Scientist: The target is the transcriptional activator HlyU from Hyphomicrobiales: MASFLSNILSIFSGGGKSAEPSGTAAEPVEHGGCLIHATPIREGSQFRLAGRIEKDVNGEVLERTFVRADVFTSMDDAVEYTVKKAQQIIDQNGPSLFADGAKSRSA

The starting antibody Fv, with its heavy chain (HC) and light chain (LC) each numbered sequentially, is: VH: QVQLVQSGAEVKKPGSSVKVSCKASGGTFDVQRISWVRQAPGQGLEYLGWIFPYDGDTKYNEKFKGRVTITADKSTSTAYMELSSLRSEDTAVYYCARNLGDDLGEEPRDYWGQGTMVTVSS VL: DVVMTQSPLSLPVTLGQPASISCRSSQSVYFFKDIYLLYWFQQRPGQSPRRLIYKASNRDSGVPDRFSGSGSGTDFTLKISRVEAEDVGVYYCMQDLYFPFTFGQGTKLEIK

The two are predicted to dock like this:
């Protein structure tokens, strides 16, 4: 249990390699000036909702990562719900999502 | 299992500040958001905001217009909510909670602290 | 802010009889496909709240099957098929599609 949560936490820091996206990454989705990467986390026979949101700010790519409690038995469902969650995060935060200028953080 | 234990009741004067603590045990403090909700006597629940302790990310209900500040101390597994410029209308029980709404946990059920009564009176 | 309106606000019920609580949101809480970001909480006297139903119709772990949630769009219902003494308390709906998350006013369930 602790090692799994530590692996998720490493994804937030940008240093982990324990979480594996599918063999073919889902195509990025553009929303609100941001680029959404759906990267669900395989947990046995299930996939956990997870992804990252990127924005180019003055030539630097800033990143916001998210992991949620939702799990799916289908990779396609996990990708769809991850994209929708990312769109919700972008819409709920508006300009404040990247306002602190942090290179990478959770959302 | 997961347990949230809050600091004790407080009596405050208008215009002062209060800081309520929420110590988490069980589960993992860093990877789960901690929400703050309040309940005025005989009234319903009102959402204040949340913190993600891993990186300190916060989001606040605009109703409080910067009077609320939520922080976390990872070394003690404790979150804090500070409410400044207190008014009599801020008299309420203040709760911390996990897995409430838009949460990141592995534990799908919600967990709440026991509540902290804050009374604001002259 | 999304306003959540519950009815009734006071609900006296005879033991063993059904109870029904309505929740209306000022905007749709539809998220995606068949998911509505609508939740039901129970607060027993003197206790902290506890979630009963998530995403409109899913019972949390340990919640008796006499509790059920239904609804869509802006109209949602919590039903208790047979009220027991331990069900006394206040029931709240909540949405988390929009921030801030908002609760209904509460429905106080009492045994008459």
């Amino acid at each position: 249990m602790a090692s799994f949560l530590s692996n998720i936490l490493s994804i937030f820091s940008g240093g982990g390699k324990s979480a594996e996206p599918s063999g073919t990454a889902a195509e990025p989705v553009e929303h609100g000036g941001c680029l959404i990467h759906a990267t669900p986390i395989r947990e046995g026979s299930q996939f956990r909702l997870a992804g990252r949101i990127e924005k180019d700010v003055n030539g630097e790519v800033l990143e916001r990562t998210f992991v949620r409690a939702d799990v799916f038995t289908s990779m396609d469902d996990a990708v769809e719900y991850t994209v929708k969650k990312a769109q919700q995060i972008i819409d709920q935060n508006g300009p404040s999502l990247f306002a602190d200028g942090a290179k990478s953080r959770s959302a | 299992q997961v347990q949230l234990v809050q600091s004790g009741a407080e009596v405050k004067k208008p215009g002062s500040s209060v800081k309520v603590s929420c110590k988490a045990s069980g589960g993992t403090f860093d990877v789960q958001r901690i929400s703050w909700v309040r309940q005025a006597p005989g009234q319903g629940l009102e959402y204040l905001g949340w913190i993600f302790p891993y990186d300190g990310d916060t989001k606040y209900n605009e109703k409080f217009k910067g009077r609320v500040t939520i922080t976390a101390d990872k070394s003690t597994s404790t979150a804090y909510m500070e409410l400044s410029s207190l008014r009599s209308e801020d008299t309420a029980v203040y709760y911390c909670a996990r897995n409430l709404g838009d949460d990141l946990g592995e534990e799908p059920r919600d967990y709440w602290g026991q509540g902290t009564m804050v009374t604001v009176s002259s | 802010d999304v306003v959540m309106t519950q009815s009734p606000l006071s609900l006296p019920v005879t033991l063993g009889q059904p109870a029904s609580i309505s929740c209306r949101s000022s905007q749709s809480v539809y998220f995606f496909k068949d998911i509505y970001l609508l939740y039901w909480f129970q607060q027993r006297p003197g206790q902290s709240p506890r979630r009963l139903i998530y995403k409109a119709s899913n019972r949390d772990s340990g919640v008796p099957d006499r509790f059920s949630g239904s609804g869509s769009g802006t109209d949602f219902t919590l039903k208790i098929s047979r009220v027991e003494a331990e069900d006394v308390g206040v029931y709240y709906c909540m949405q988390d599609l929009y921030f801030p998350f908002t609760f209904g006013q509460g429905t106080k369930l009492e045994i008459k």

Colleague: Every structure and binding effect we discuss is computed, not measured.

Scientist: Does LC p.Phe32Arg with LC p.Leu97Asp strengthen binding?

Colleague: No, predicted binding gets far weaker. LC Phe32 in CDR-L1 lies against target Glu80, Tyr81 and Lys84, while the backbone of LC Leu97 in CDR-L3 hydrogen-bonds to target Gln88 and Gln92. The variant has no reliable pose, so I can only infer that charged side chains suit this helical face less well than hydrophobic ones.

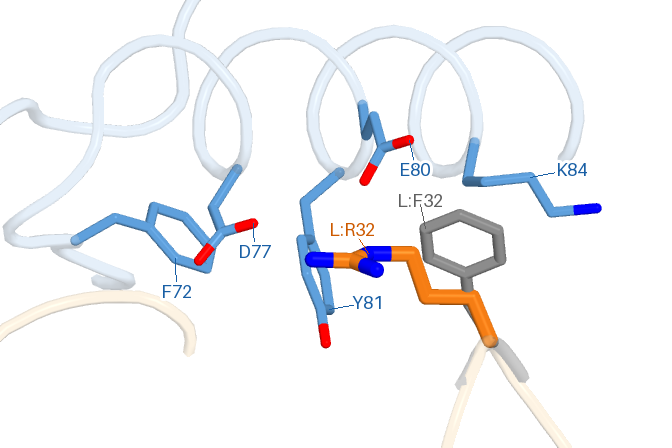
LC p.Phe32Arg laid onto the earlier pose, with the old side chain gray, the new one orange, and target residues including Glu80, Tyr81 and Lys84 blue. Here and below, any dashes link polar atoms that lie close in one sampled model; the description keeps to bonds found in a majority of the models.

Scientist: Could HC p.Asp102Met with HC p.Leu104Pro cost the binder some grip?

Colleague: Yes, the predicted grip loosens. HC Asp102 in CDR-H3 forms salt bridges with target Arg68 and Lys85, which methionine cannot do. HC Leu104 has no stable contact, though proline could constrain the loop. Without a dependable pose, either explanation is tentative.

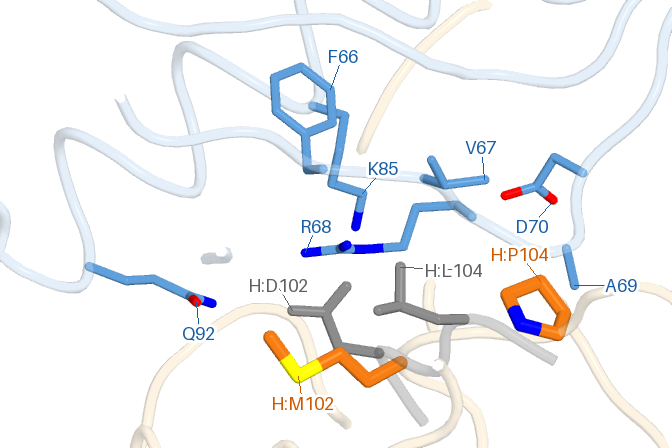
HC p.Asp102Met and p.Leu104Pro laid onto the earlier pose, near target Arg68, Asp70 and Lys85.

Scientist: Does HC p.Glu106Ala with LC p.Phe32His reduce affinity?

Colleague: Yes, it reduces predicted affinity. HC Glu106 in CDR-H3 only grazes target Arg48, whereas LC Phe32 rests on the target helix. The more polar histidine may replace that ring poorly, but the new pose is uncertain and neither mutation is isolated.

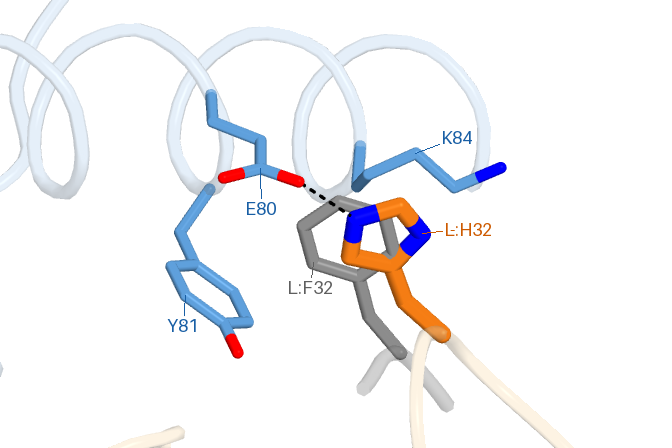
LC p.Phe32His beside target Glu80, Tyr81 and Lys84.

Scientist: How does binding shift, if at all, with HC p.Asp57Ser and HC p.Asp103Val?

Colleague: It shifts sharply upward in the prediction, and this variant replaces the start as the reference we build on. HC Asp57 in CDR-H2 has a salt bridge to target Arg105; serine instead sits against target Ser106 and hydrogen-bonds to its side chain and backbone. In CDR-H3, HC Asp103 skims target Arg68 and Ala69, while valine skims target Asp70. New packing also appears between HC Trp50 and target Ala107, HC Asp102 and target Arg68, and HC Leu104 and target Asp70. Shedding two charges may let both loops settle closer.

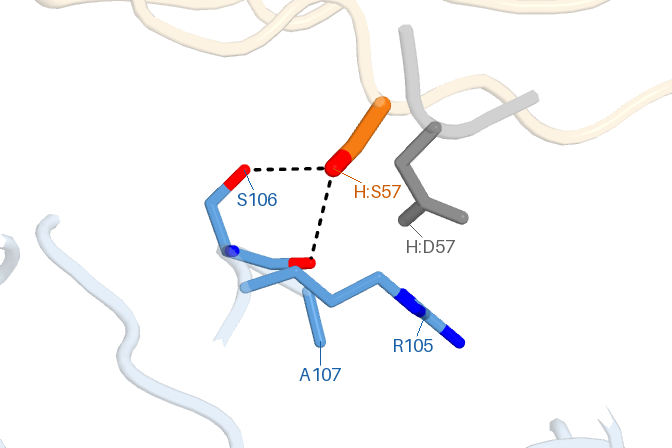
HC p.Asp57Ser beside target Arg105, Ser106 and Ala107.

Scientist: Is HC p.Phe52Ser with HC p.Asp102Lys a gain-of-affinity pair?

Colleague: No, it greatly reduces predicted affinity. HC Phe52 in CDR-H2 leans on target Ser106, and serine offers much less surface. Lysine at HC 102 would put a positive charge where aspartate pairs with target Arg68 and Lys85. Repulsion is plausible, though no trustworthy pose confirms it.

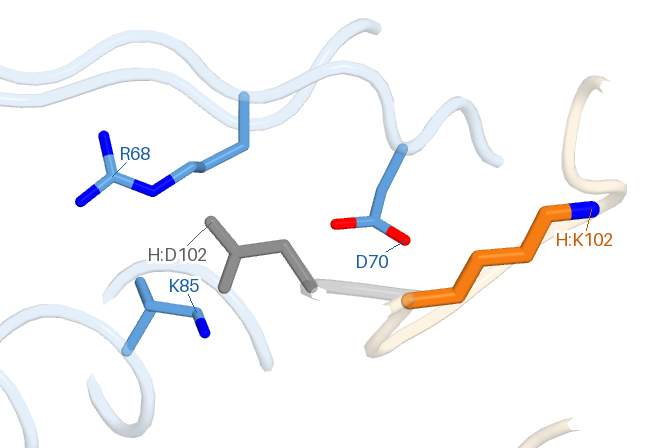
HC p.Asp102Lys laid onto the earlier pose, near target Arg68, Asp70 and Lys85.

Scientist: Does HC p.Phe52Ile with LC p.Phe101Ile strengthen binding?

Colleague: Yes, predicted binding is much stronger, and this becomes the reference. HC Ile52 contacts target Ala107 as well as Ser106, suggesting that a branched side chain fits the target's chain end better. In CDR-L3, LC Phe101 brushes target Gln92, while isoleucine makes no lasting contact. The gain comes although LC Asp96 loses a backbone hydrogen bond to target Gln92 and LC Leu97 loses packing against target Gln88. Either mutation could be responsible.

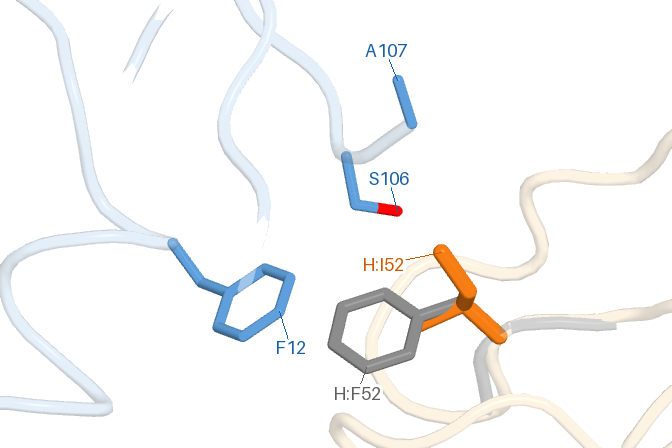
HC p.Phe52Ile with target Phe12, Ser106 and Ala107.

Scientist: Could HC p.Leu104Trp with LC p.Phe99Asp cost some grip?

Colleague: Yes, the modelled grip loosens greatly. HC Leu104 now nestles against target Asp70 and Tyr81, its backbone hydrogen-bonding to that aspartate. Tryptophan rests on target Ala69 instead, the pose moves, and HC Gly105 loses its backbone bond to target Asp70, so the ring may be too bulky. LC 99 in CDR-L3 still contacts target Gln92, and LC Lys33 gains a salt bridge to target Asp77, evidently without compensating.

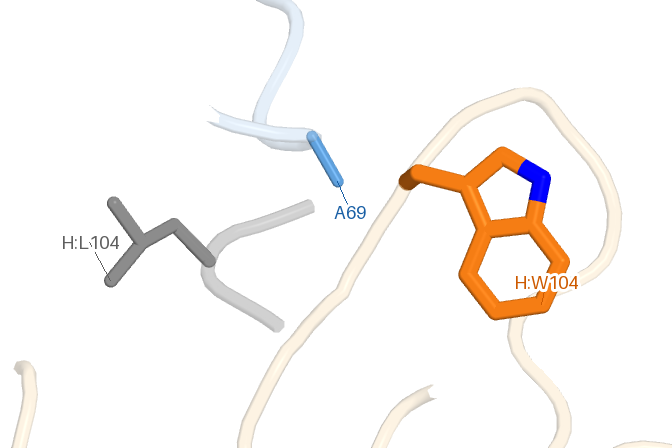
HC p.Leu104Trp near target Ala69, with the old binder laid onto the new pose.

Scientist: Does HC p.Leu104Gln with LC p.Leu37Phe reduce affinity?

Colleague: Yes, computed affinity falls steeply. Polar glutamine may not reproduce leucine's fit against target Asp70 and Tyr81. LC Leu37 in CDR-L1 hardly reaches target Gln88, but a ring could crowd its neighbours. The variant cannot be placed confidently, so both ideas are inferences.

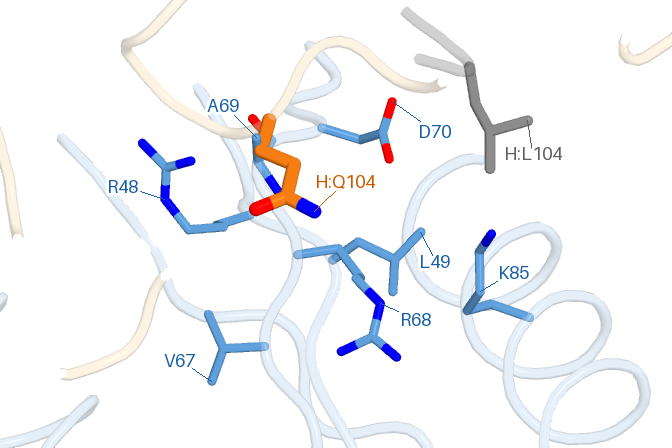
HC p.Leu104Gln laid onto the earlier pose, near target Arg68, Ala69, Asp70 and Lys85.

Scientist: Can you tell me how binding shifts with HC p.Thr28Ser and HC p.Trp50Phe?

Colleague: It is predicted to shift downward. HC 28 in CDR-H1 makes no consistent contact with either side chain. The smaller ring at HC 50 in CDR-H2 loses a faint touch on target Ala107, while HC Leu104 gains packing against target Lys85. These contacts don't readily explain the loss.

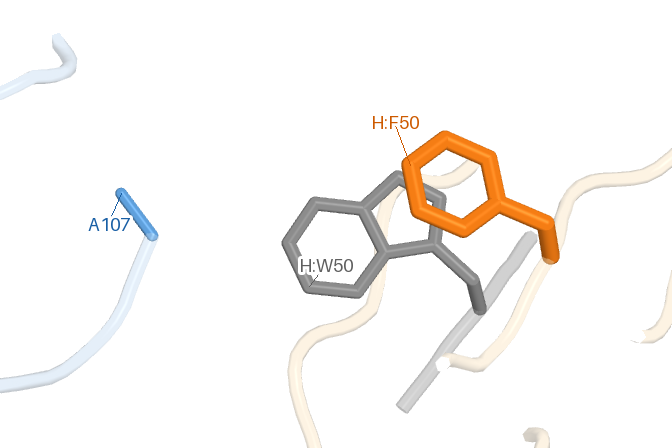
HC p.Trp50Phe near target Ala107.

Scientist: Is HC p.Ile52Glu with HC p.Asp55Gln a gain-of-affinity pair?

Colleague: No, it reduces expected affinity. HC Glu52 hydrogen-bonds to target Ser106 but gives up target Ala107. Also in CDR-H2, HC Gln55 keeps the bond to the backbone of target Ser106 and reaches target Phe12 and Arg105, but loses aspartate's other bond and packing with that serine. A compact fit here may matter more than longer reach.

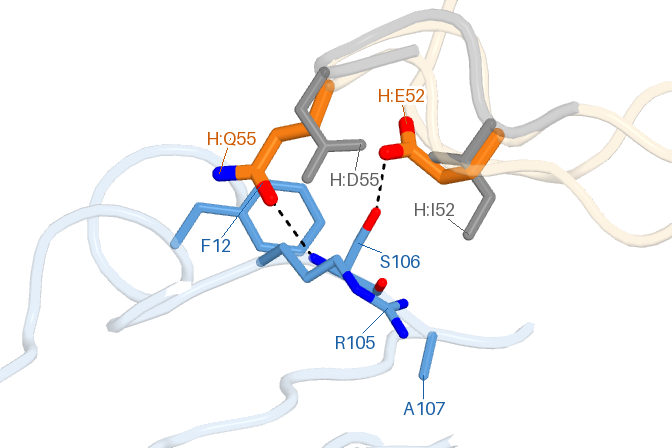
HC p.Ile52Glu and p.Asp55Gln with target Phe12, Arg105, Ser106 and Ala107.

Scientist: Does HC p.Ile52Glu strengthen binding when paired with HC p.Ser57Lys?

Colleague: No, predicted binding gets much weaker. HC Glu52 now only grazes target Arg68 and Ser106. HC Lys57 loses serine's hydrogen bonds to target Ser106 and lies against target Arg105, where like charges probably repel. LC Asp96 also loses its backbone bond to target Gln88, and LC Phe99 its packing against target Gln92.

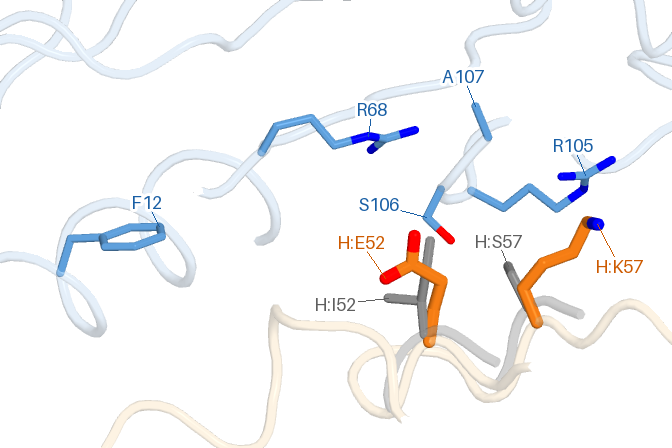
HC p.Ile52Glu and p.Ser57Lys with target Arg68, Arg105, Ser106 and Ala107.

Scientist: Could HC p.Lys59Arg with LC p.Leu97Phe cost some grip?

Colleague: Yes, the computed grip loosens. In CDR-H2, HC Lys59 hydrogen-bonds to target Asn93; arginine rests against that residue and bonds to the backbone of target Gln92 instead. LC Phe97 keeps its backbone bond to target Gln88 and adds packing there, but loses the bond to target Gln92, and LC Phe99 stops packing against that residue. The larger side chains may unsettle this polar network.

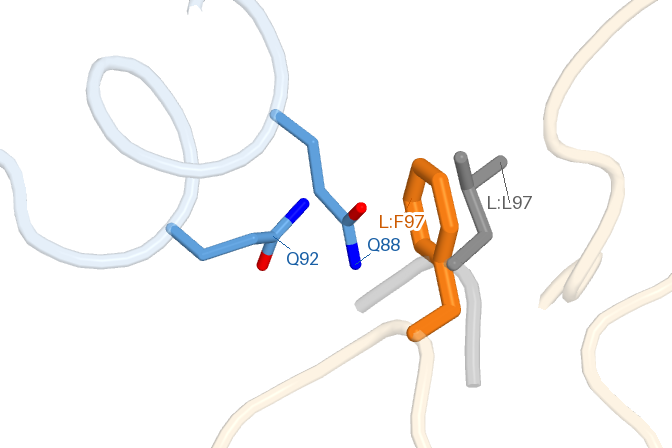
LC p.Leu97Phe beside target Gln88 and Gln92.

Scientist: Does HC p.Glu107Lys with LC p.Lys33Asn reduce affinity?

Colleague: No, predicted affinity stays about the same, and the reference is kept. HC 107 in CDR-H3 goes from no stable contact to brushing target Ala69 and Asp70. LC 33 in CDR-L1 trades a salt bridge with target Glu80 for a hydrogen bond to target Tyr81, possibly a fair exchange.

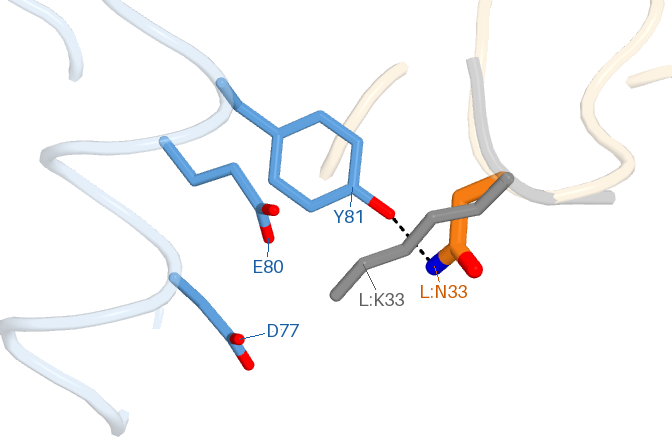
LC p.Lys33Asn near target Asp77, Glu80 and Tyr81.

Scientist: How does binding shift, if at all, with HC p.Asp55Leu and LC p.Asp96Glu?

Colleague: It shifts far downward in the prediction. HC Leu55 lies against target Val67 and Ser106 and bonds to the latter through its backbone, but its side chain cannot hydrogen-bond. In CDR-L3, LC Glu96 loses the backbone bond to target Gln88, only skimming it and target Gln92. Lost polar contacts on either chain could explain the drop.

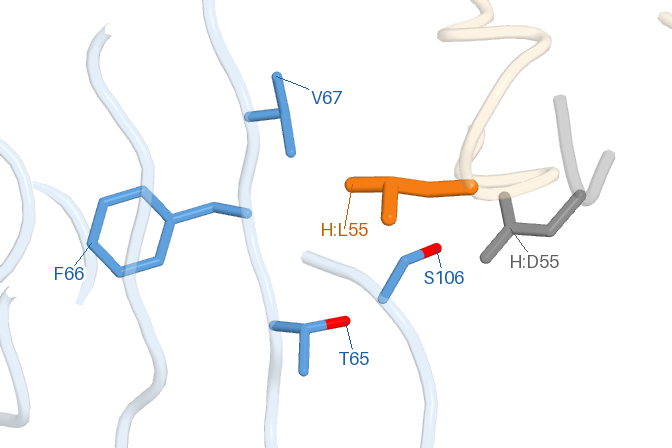
HC p.Asp55Leu near target Val67 and Ser106, with the old binder laid onto the new pose.

Scientist: Is HC p.Val103Asp with LC p.Ile101Phe a gain-of-affinity pair?

Colleague: No, it sharply reduces predicted affinity. Both mutations restore starting residues, and both make only glancing contact, HC Asp103 with target Ala69 and LC Phe101 with target Gln92. Yet the pose changes, and HC Leu104 leaves target Asp70 and Tyr81 for target Ile8. At least one of HC Val103 and LC Ile101 therefore seems to matter, perhaps by positioning the loops.

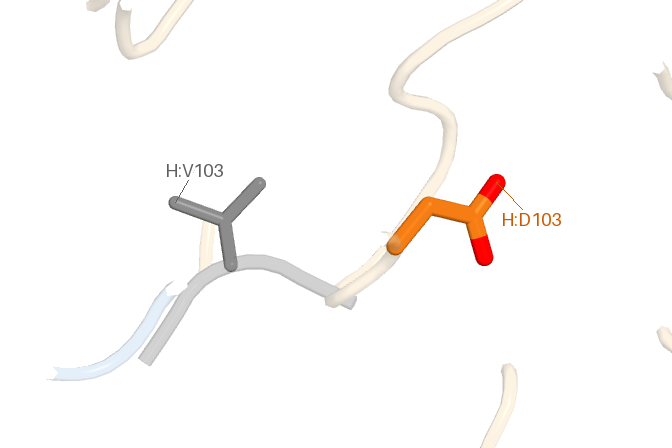
HC p.Val103Asp, with the old binder laid onto the new pose and no target residue close enough to draw.

Scientist: Does HC p.Trp50Leu with HC p.Asp102Glu strengthen binding?

Colleague: No, modelled binding gets far weaker. HC Glu102 keeps the salt bridge to target Arg68 but loses the one to target Lys85, suggesting that length matters as well as charge. HC Leu50 may share the blame, as it loses the light touch on target Ala107. LC Phe99 also loses its packing against target Gln92.

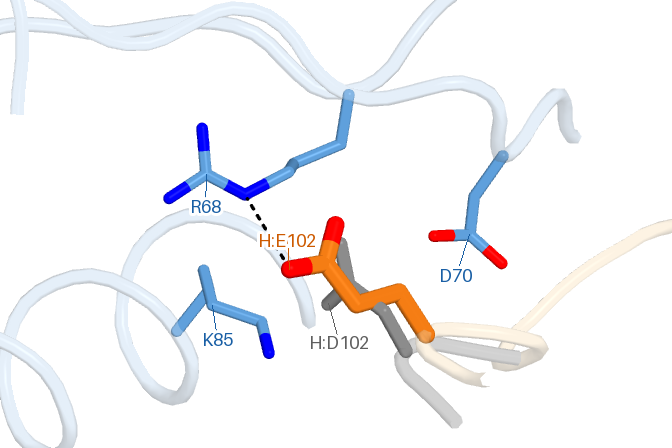
HC p.Asp102Glu with target Arg68, Asp70 and Lys85.

Scientist: Could HC p.Asn99Leu with LC p.Leu37Gln cost some grip?

Colleague: Yes, the predicted grip loosens a great deal. HC 99 in CDR-H3 loses a marginal contact with target Ala69, LC 37 still just reaches target Gln88, and HC Leu104 gains packing against target Phe72. The contacts don't explain so large a loss; the original residues may support the loops' shapes.

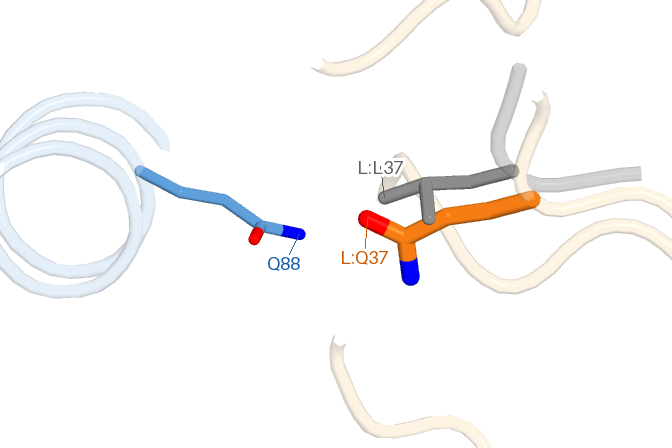
LC p.Leu37Gln near target Gln88.

Scientist: Which design comes out best overall?

Colleague: The reference carrying HC p.Phe52Ile, HC p.Asp57Ser, HC p.Asp103Val and LC p.Phe101Ile. It is predicted to bind far better than the start, with a confidently modelled interface. Its sequence is: VH: QVQLVQSGAEVKKPGSSVKVSCKASGGTFDVQRISWVRQAPGQGLEYLGWIIPYDGSTKYNEKFKGRVTITADKSTSTAYMELSSLRSEDTAVYYCARNLGDVLGEEPRDYWGQGTMVTVSS VL: DVVMTQSPLSLPVTLGQPASISCRSSQSVYFFKDIYLLYWFQQRPGQSPRRLIYKASNRDSGVPDRFSGSGSGTDFTLKISRVEAEDVGVYYCMQDLYFPITFGQGTKLEIK

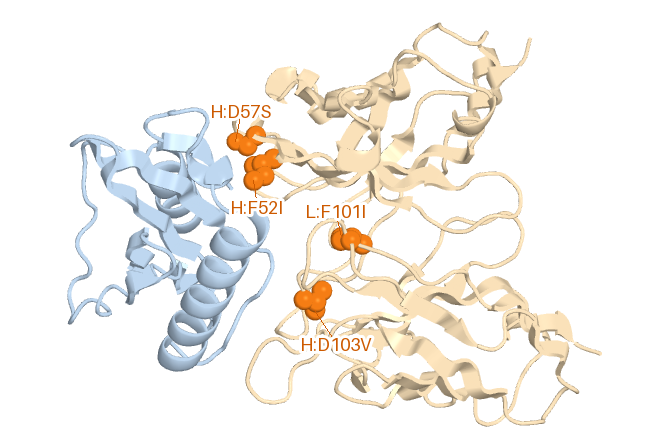
The whole final complex, with the target pale blue, the binder pale orange and side chains that differ from the start as orange spheres.

Scientist: So what does this target want from a binder?

Colleague: The predictions favor holding three patches, though paired mutations leave individual preferences as inferences. Around target Ser106 and Ala107, they favor branched, hydrophobic HC Ile52 and the short hydrogen-bonding side chains of HC Asp55 and Ser57. In CDR-H3, they favor a short acid, HC Asp102, between target Arg68 and Lys85, and a medium-sized hydrophobe, HC Leu104, against target Asp70 and Tyr81. Along the target helix from Glu80 to Asn93, they favor aromatic packing from LC Phe31, Phe32 and Phe99, backbone hydrogen bonds from LC Asp96 and Leu97, and a hydrogen bond from HC Lys59.

They disfavor variants with positive charge at HC 57 or 102, polar replacements at HC 52 or LC 32, or tryptophan, glutamine or proline at HC 104. They also favor keeping HC Trp50, Asn99 and Val103, and LC Leu37 and Ile101, which make little or no contact but may hold the binding loops in place.